Fitting a nanobody to a subunit of DNA polymerase V

A loop glutamate, next in sequence to a phenylalanine, marks this site on the autoproteolytic subunit of the error-prone translesion DNA polymerase V from Alphaproteobacteria. All structures and binding outcomes here are predicted by computer, and none is measured.

Target: MLDSISYIGPIHSGLALSLPLAPSKVHCGFPSAAEDWLEDKLDLNQKLIKSPSSTFLFRVEGESMTGVGINDGDLLIVDRSIMPKHGKVVVAMVGGDMTVKRLNLKSNPPQLDPANPHFKSITEEFTVWGVVTSSITEL

Starting nanobody: EVQLVESGGGLVQAGGSLGLSCSASGLSFSRSLFGWYRQAPGKQREFVARISNVGFARYADTVKGRFTISRDNAKNTVYLQMNSLKPEDTAVYYCSSIYDGGQEYWGQGTLVTVSS

Computed backbone of the complex, before any changes:
Amino acid sequence: MLDSISYIGPIHSGLALSLPLAPSKVHCGFPSAAEDWLEDKLDLNQKLIKSPSSTFLFRVEGESMTGVGINDGDLLIVDRSIMPKHGKVVVAMVGGDMTVKRLNLKSNPPQLDPANPHFKSITEEFTVWGVVTSSITEL
Amino acid sequence: EVQLVESGGGLVQAGGSLGLSCSASGLSFSRSLFGWYRQAPGKQREFVARISNVGFARYADTVKGRFTISRDNAKNTVYLQMNSLKPEDTAVYYCSSIYDGGQEYWGQGTLVTVSS
């Protein structure tokens, strides 16, 4: 267990911030009617945070989940109201430490699997703290 | 108010089987770790089994292979199936929970007597 996550805190709401969402036809690389994409708006907090009172932020410290696009330094949005199911990416407690892994309920006993072949599965006792719904990578 | 209510205790002959249940109310069942402990007359309470919120079970060495802990989140109920019972298993069995804040809760216990 050579990686970890750092708890940041609960989700804190500020003023709503709706940003333009580009329409899908902009994927062609040439705007044909620039105002088409200005008709849709998105508030990232509303998009990504379904249950604010049960949602928390963590910082990733390690590389065990790079195979699912979770990189060192990323933010994780973690929702404690979601029932953990097989295959979900979860924050789990193992021996007093918190980690992010994929939940494997098809093994007996259950285990925690990395998404990186250089890391080993965790077969020690664990509890699931919450389900990861999003990760945010700053470039 | 949190309540843990055990049931299923009784008298059983050695080699027999008995199933215990623990109904939980007043807490978030899906966030709680549950366990069974037992206390024989004149002895300290000892760990028997526990089960995490995703079904990871752990057992005391003295019961491993004979006892099975399980949980049903839909019924807010924890179970202890006890097989191949021995007179040494005679005790009051307690259901316990650790809620997501470290708060511990205990039931009143159910007596299991294993006769030779």

Numbering runs sequentially along each chain, without an antibody scheme. In the binder's CDR2, Arg50 and Arg58 form salt bridges with that glutamate, the target's Glu125. The binder's Val54 and Phe56 flank the target's Phe126, Asn53 hydrogen-bonds to the backbone of the target's Val128, and Asp100 in CDR3 pairs with the target's Arg80. Each variant mutates the reference, the best design so far.

With histidine in place of Arg31 in CDR1, is the binder predicted to gain or lose affinity?

Result: It gains predicted affinity and becomes the reference. Arg31 holds a positive charge near the target's Arg80. The mostly neutral histidine packs against Arg80 and hydrogen-bonds to its backbone, probably trading repulsion for attraction. The binder's Arg58 also settles against the target's Glu125.

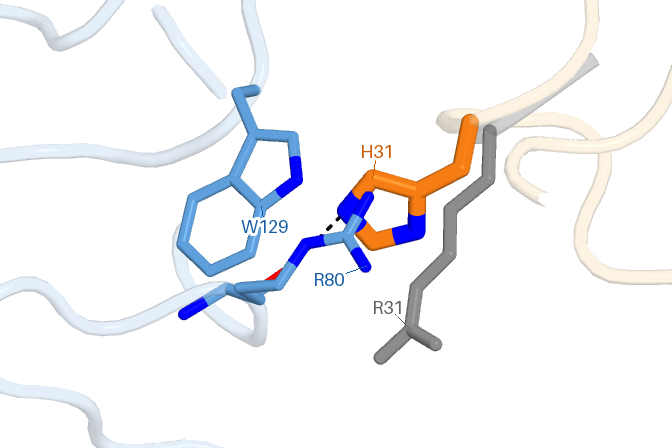
Histidine (orange, new) in place of Arg31 (gray, old), with the target's Arg80 and Trp129 in blue. Only one of the repeated predictions is pictured each time, with dashes for its possible hydrogen bonds; only those that persist from model to model count as bonds in the text.

Do aspartate in place of His31 and methionine in place of Val54 give the target a stronger predicted partner?

Result: No, a far weaker one, with no reliable binding pose. The mutations remove the ring lying against the target's Arg80 and the compact valine nestled among its Pro84, Leu103, Phe126 and Val128. Methionine may be too long there, but either change could be responsible.

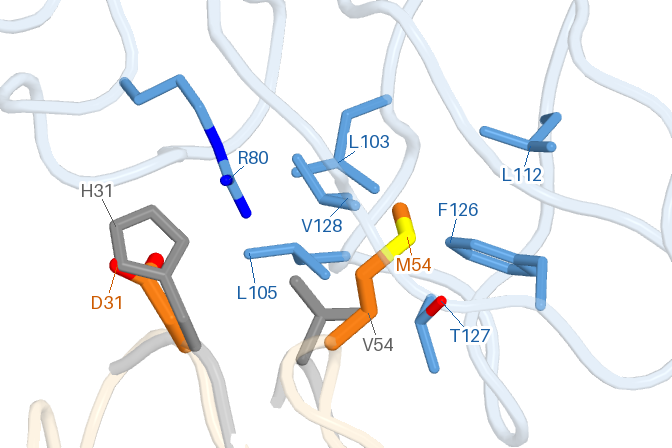
Asp31 and Met54 laid onto the reference pose, with target residues including Arg80, Leu103, Phe126 and Val128.

Is the predicted effect of aspartate in place of Ser28 and threonine in place of Ser52 positive, negative or null?

Result: Positive, and both are kept. Position 28 in CDR1 makes no lasting contact either way. In CDR2, Thr52 retains serine's hydrogen bond to the backbone of the target's Phe126 and adds packing along Glu125, Phe126 and Thr127. Its extra methyl is a plausible cause, though untested alone. The binder's Val54 loses touch with the target's Leu103, and Phe56 with Thr123.

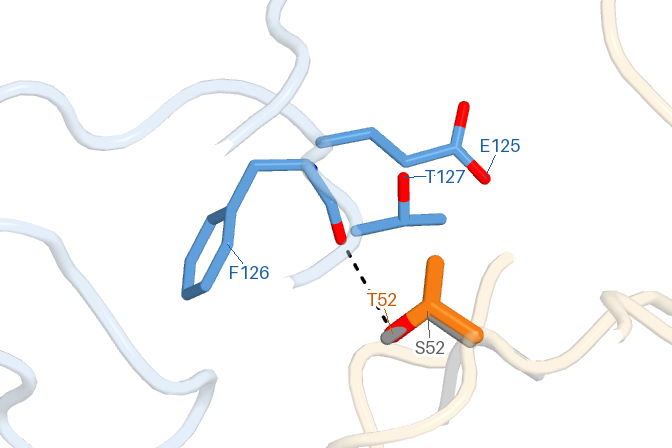
Threonine in place of Ser52, with the target's Glu125, Phe126 and Thr127.

Suppose glycine stands in place of Ser30 in CDR1. Is the binder expected to be poorer?

Result: No, about as good, so the reference stays. Neither residue steadily touches the target, so the hydroxyl seems dispensable.

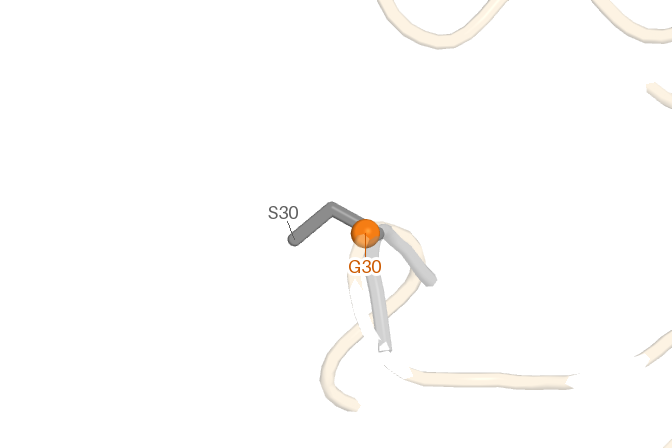
Glycine in place of Ser30, with no target residue near enough to draw.

Does arginine in place of Asn53 raise or lower predicted affinity?

Result: It lowers it sharply, and the variant has no dependable pose. Asparagine's short amide suits a close hydrogen bond to the target's strand backbone at Val128. A long, charged arginine probably cannot fit the same way.

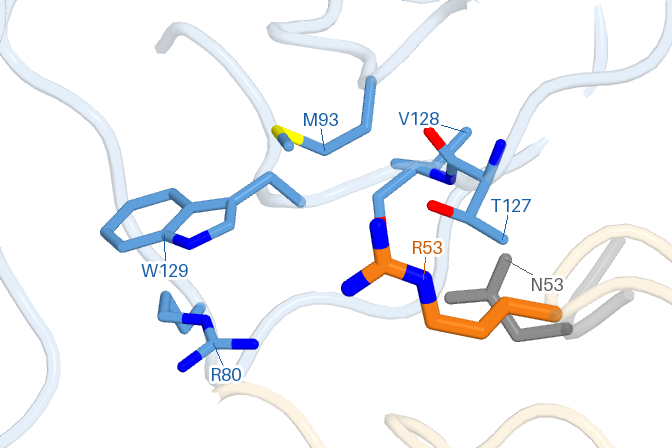
Arg53 laid onto the reference pose, with target residues including Arg80, Val128 and Trp129.

Do alanine in place of Gly55 and lysine in place of Arg58, both in CDR2, make a stronger predicted partner?

Result: Yes, a stronger one, which becomes the reference. Alanine, like glycine, only grazes the target's Pro110. Lysine still packs against the target's Glu125 but lacks arginine's salt bridge. Meanwhile the binder's Arg50 adds packing on Glu125, and Phe56 regains the target's Thr123. The bridge from position 58 appears expendable, though neither mutation can take sole credit.

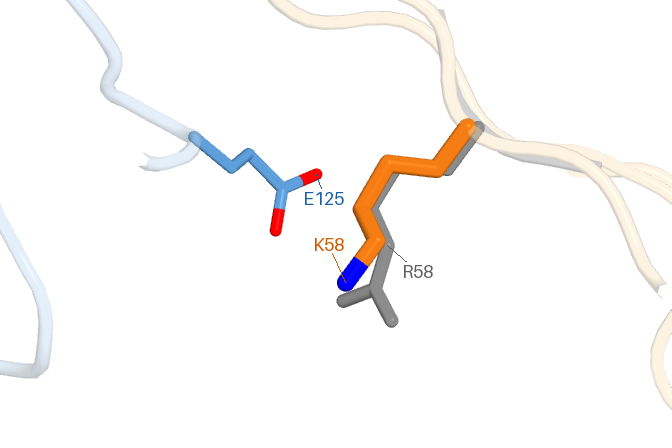
Lysine in place of Arg58, beside the target's Glu125.

What is the predicted effect on affinity of phenylalanine in place of both His31 and Arg50?

Result: Strongly negative, with no trustworthy pose. Phenylalanine's side chain can supply neither His31's hydrogen bond to the backbone of the target's Arg80 nor Arg50's salt bridge to its Glu125. Either loss may explain the drop.

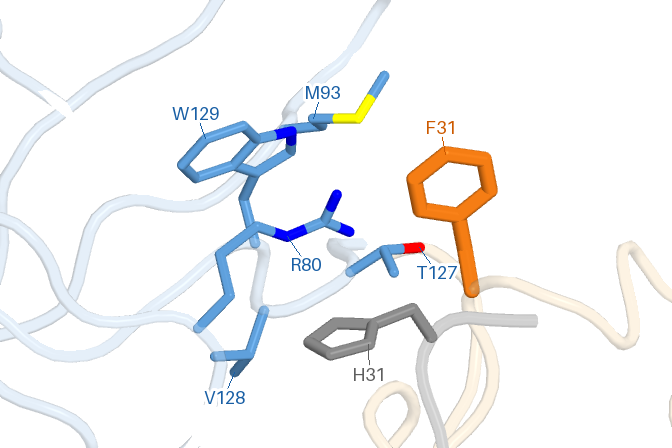
Phenylalanine in place of His31, with target residues including Arg80 and Trp129.

Suppose arginine stands in place of Thr52. Is the binder predicted to be poorer?

Result: Yes, far poorer, and its placement becomes uncertain. Threonine lies close along the target's Glu125, Phe126 and Thr127. Arginine might complement the glutamate's charge, but there seems to be no room for it.

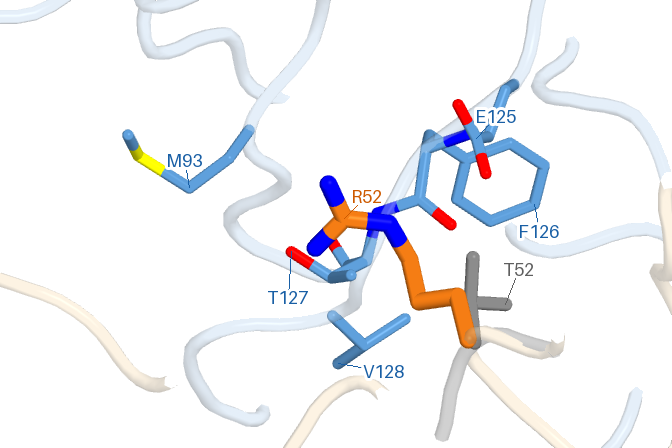
Arg52 laid onto the reference pose, with target residues including Glu125, Phe126 and Thr127.

With arginine in place of His31 and alanine in place of Leu33 in CDR1, does the binder gain or lose predicted affinity?

Result: It loses predicted affinity. Arginine packs against the target's Arg80, but forfeits the backbone hydrogen bond and brings like charges together again. Alanine gives up leucine's light touch on the target's Glu125 and Thr127, and the binder's Lys58 slips off Glu125. The earlier comparison at position 31 points toward arginine, though alanine may contribute.

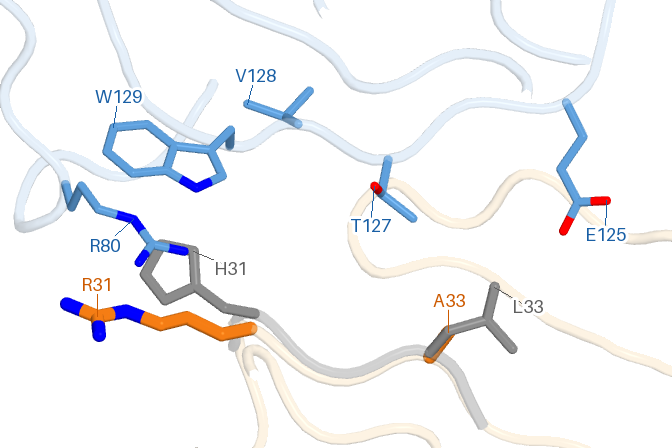
Arg31 and Ala33, with target residues including Arg80, Glu125 and Thr127.

Do valine in place of Thr52 and histidine in place of Phe56 offer the target a stronger predicted partner?

Result: No, a much weaker one, lacking a convincing pose. Valine keeps threonine's shape without the hydroxyl that likely bonds to the backbone of the target's Phe126. Histidine is smaller and more polar than Phe56, which spreads over the target's Pro109, Pro110 and Thr123 through Phe126. The two effects cannot be separated.

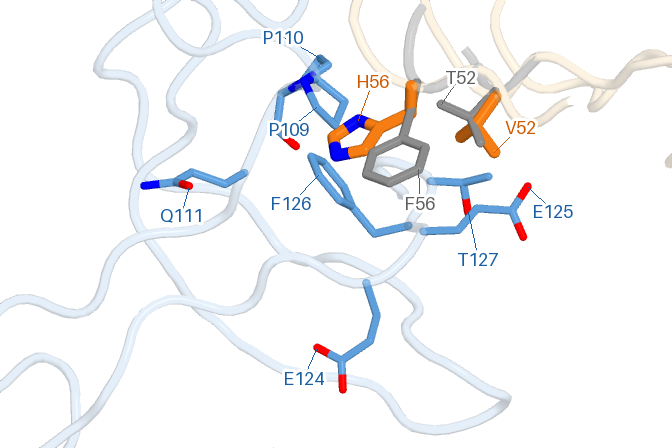
Val52 and His56 laid onto the reference pose, with target residues including Pro109, Pro110 and Phe126.

On the present reference, is the predicted effect of glycine in place of Ser30 positive, negative or null?

Result: Essentially null, and serine stays. Once again, neither residue makes a steady contact with the target.

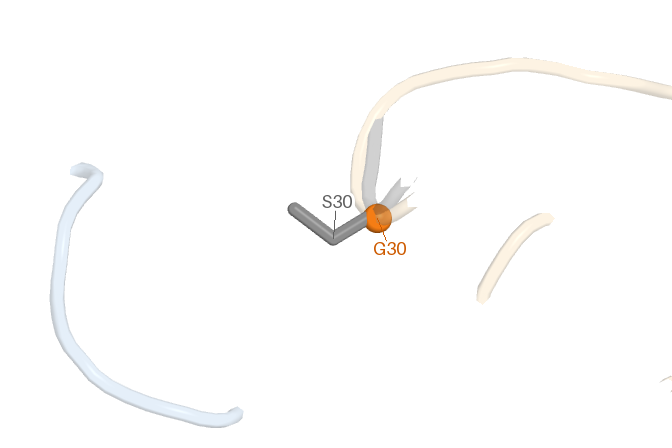
Glycine in place of Ser30, too far from the target for any of its residues to be drawn.

With phenylalanine in place of Thr52, is a poorer binder expected?

Result: Yes, a far poorer one, without a settled pose. The ring lacks threonine's hydroxyl for bonding to the backbone of the target's Phe126 and, like arginine, probably overfills the space.

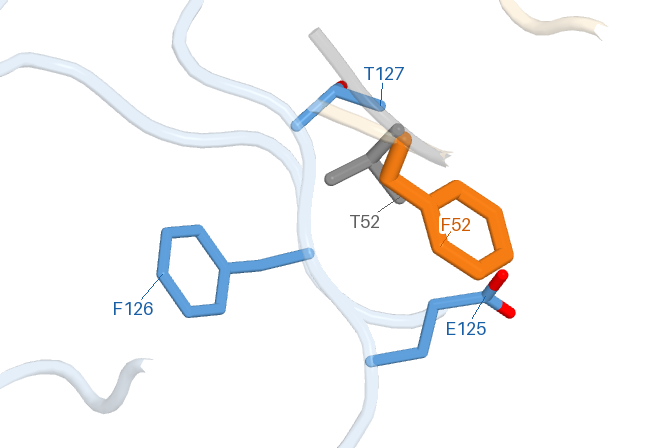
Phe52 laid onto the reference pose, with the target's Glu125, Phe126 and Thr127.

Do serine in place of Arg50 and glutamate in place of Asn53 raise or lower predicted affinity?

Result: They lower it greatly, leaving no credible pose. Serine cannot form a salt bridge with the target's Glu125, and glutamate's charged side chain cannot donate a hydrogen bond to its Val128 backbone. Either could account for the loss.

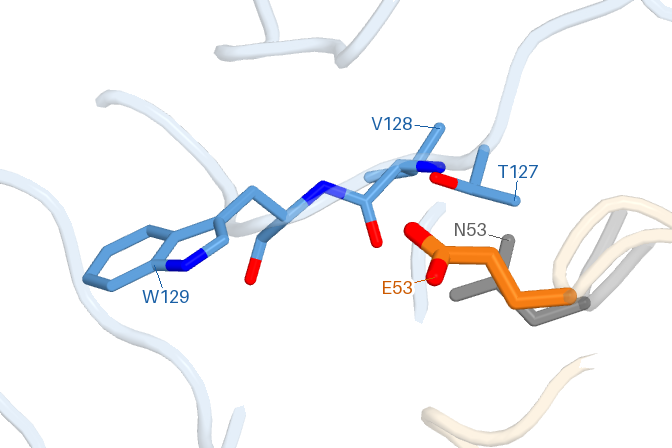
Glu53 laid onto the reference pose, with the target's Thr127, Val128 and Trp129.

Does arginine in place of Leu33 make a stronger predicted partner?

Result: No, a roughly equivalent one, and it is not kept. Leucine merely brushes the target's Glu125 and Thr127, whereas arginine forms a salt bridge with Glu125. That may add little because the binder's Arg50 already pairs with this glutamate.

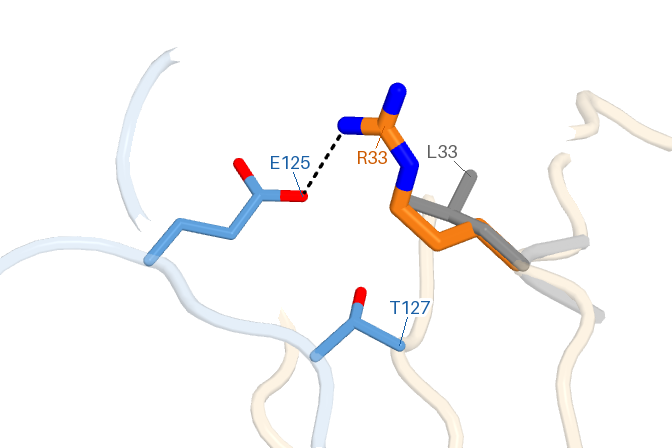
Arginine in place of Leu33, with the target's Glu125 and Thr127.

Is the predicted effect of threonine in place of Leu33 positive, negative or null?

Result: Positive, and this variant becomes the reference. Threonine only skims the target's Thr127 and leaves Glu125, so its own contacts do not explain the gain. Elsewhere, Tyr99 in the binder's CDR3 gains a hydrogen bond to the target's Arg80, while Phe56 loses the target's Thr123. The benefit may be indirect.

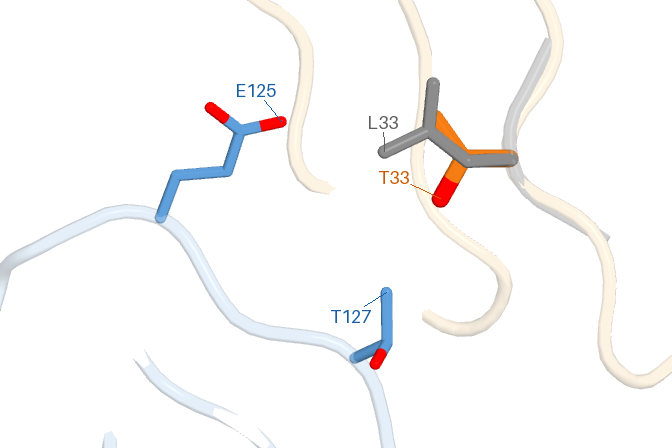
Threonine in place of Leu33, with the target's Glu125 and Thr127.

Suppose leucine stands in place of Phe34 in CDR1. Is the binder predicted to be poorer?

Result: No, about as good as before, so phenylalanine stays. Neither hydrophobic side chain keeps contact with the target.

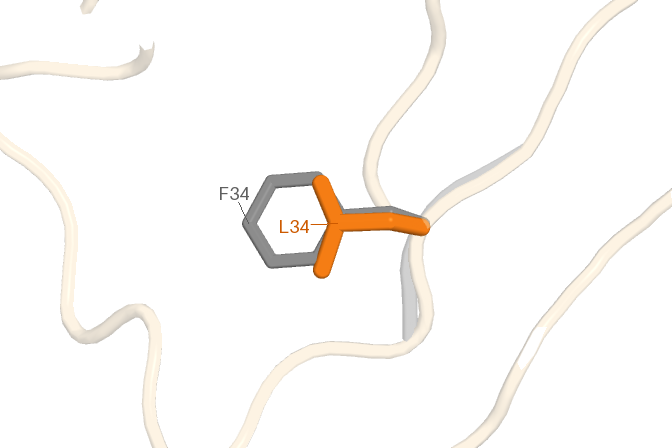
Leucine in place of Phe34, with no target residue close enough to show.

The best design overall carries Asp28, His31, Thr33, Thr52, Ala55 and Lys58. It is predicted to bind far better than the starting nanobody, and its modelled interface is confident.

Final design: EVQLVESGGGLVQAGGSLGLSCSASGLDFSHSTFGWYRQAPGKQREFVARITNVAFAKYADTVKGRFTISRDNAKNTVYLQMNSLKPEDTAVYYCSSIYDGGQEYWGQGTLVTVSS

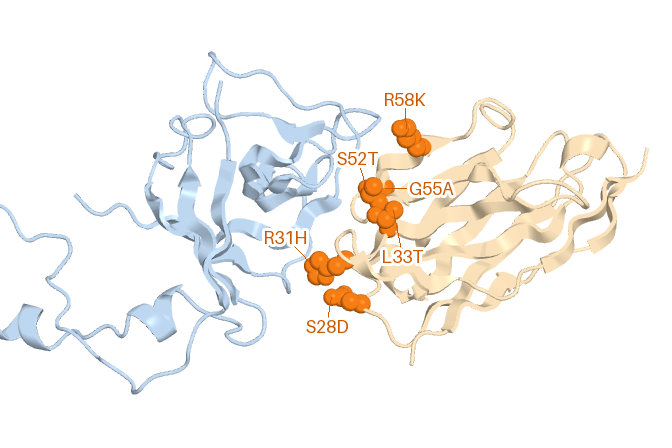
The whole final complex, target pale blue and binder pale orange, with side chains that differ from the start as orange spheres.

The predictions favor a binder whose CDR2 fits closely along the target's Glu125 through Val128. That means a small hydroxyl-bearing residue at binder position 52, preferably threonine, and asparagine at 53, both bonding to the target's backbone. They also favor keeping Val54 and Phe56 against the hydrophobic surface around the target's Phe126, and Arg50 paired with its Glu125, although these three are only ever changed alongside other mutations. Further salt bridges to Glu125, from binder position 33 or 58, appear unnecessary.

At the target's Arg80, the predictions favor histidine at binder position 31, supported by Tyr99's hydrogen bond and Asp100's negative charge. Threonine is preferred at 33, while 30 and 34 tolerate the changes tried. They disfavor arginine at 31 or 53, bulky side chains at 52, and combinations that strip away the backbone hydrogen bonds or the Arg50 salt bridge.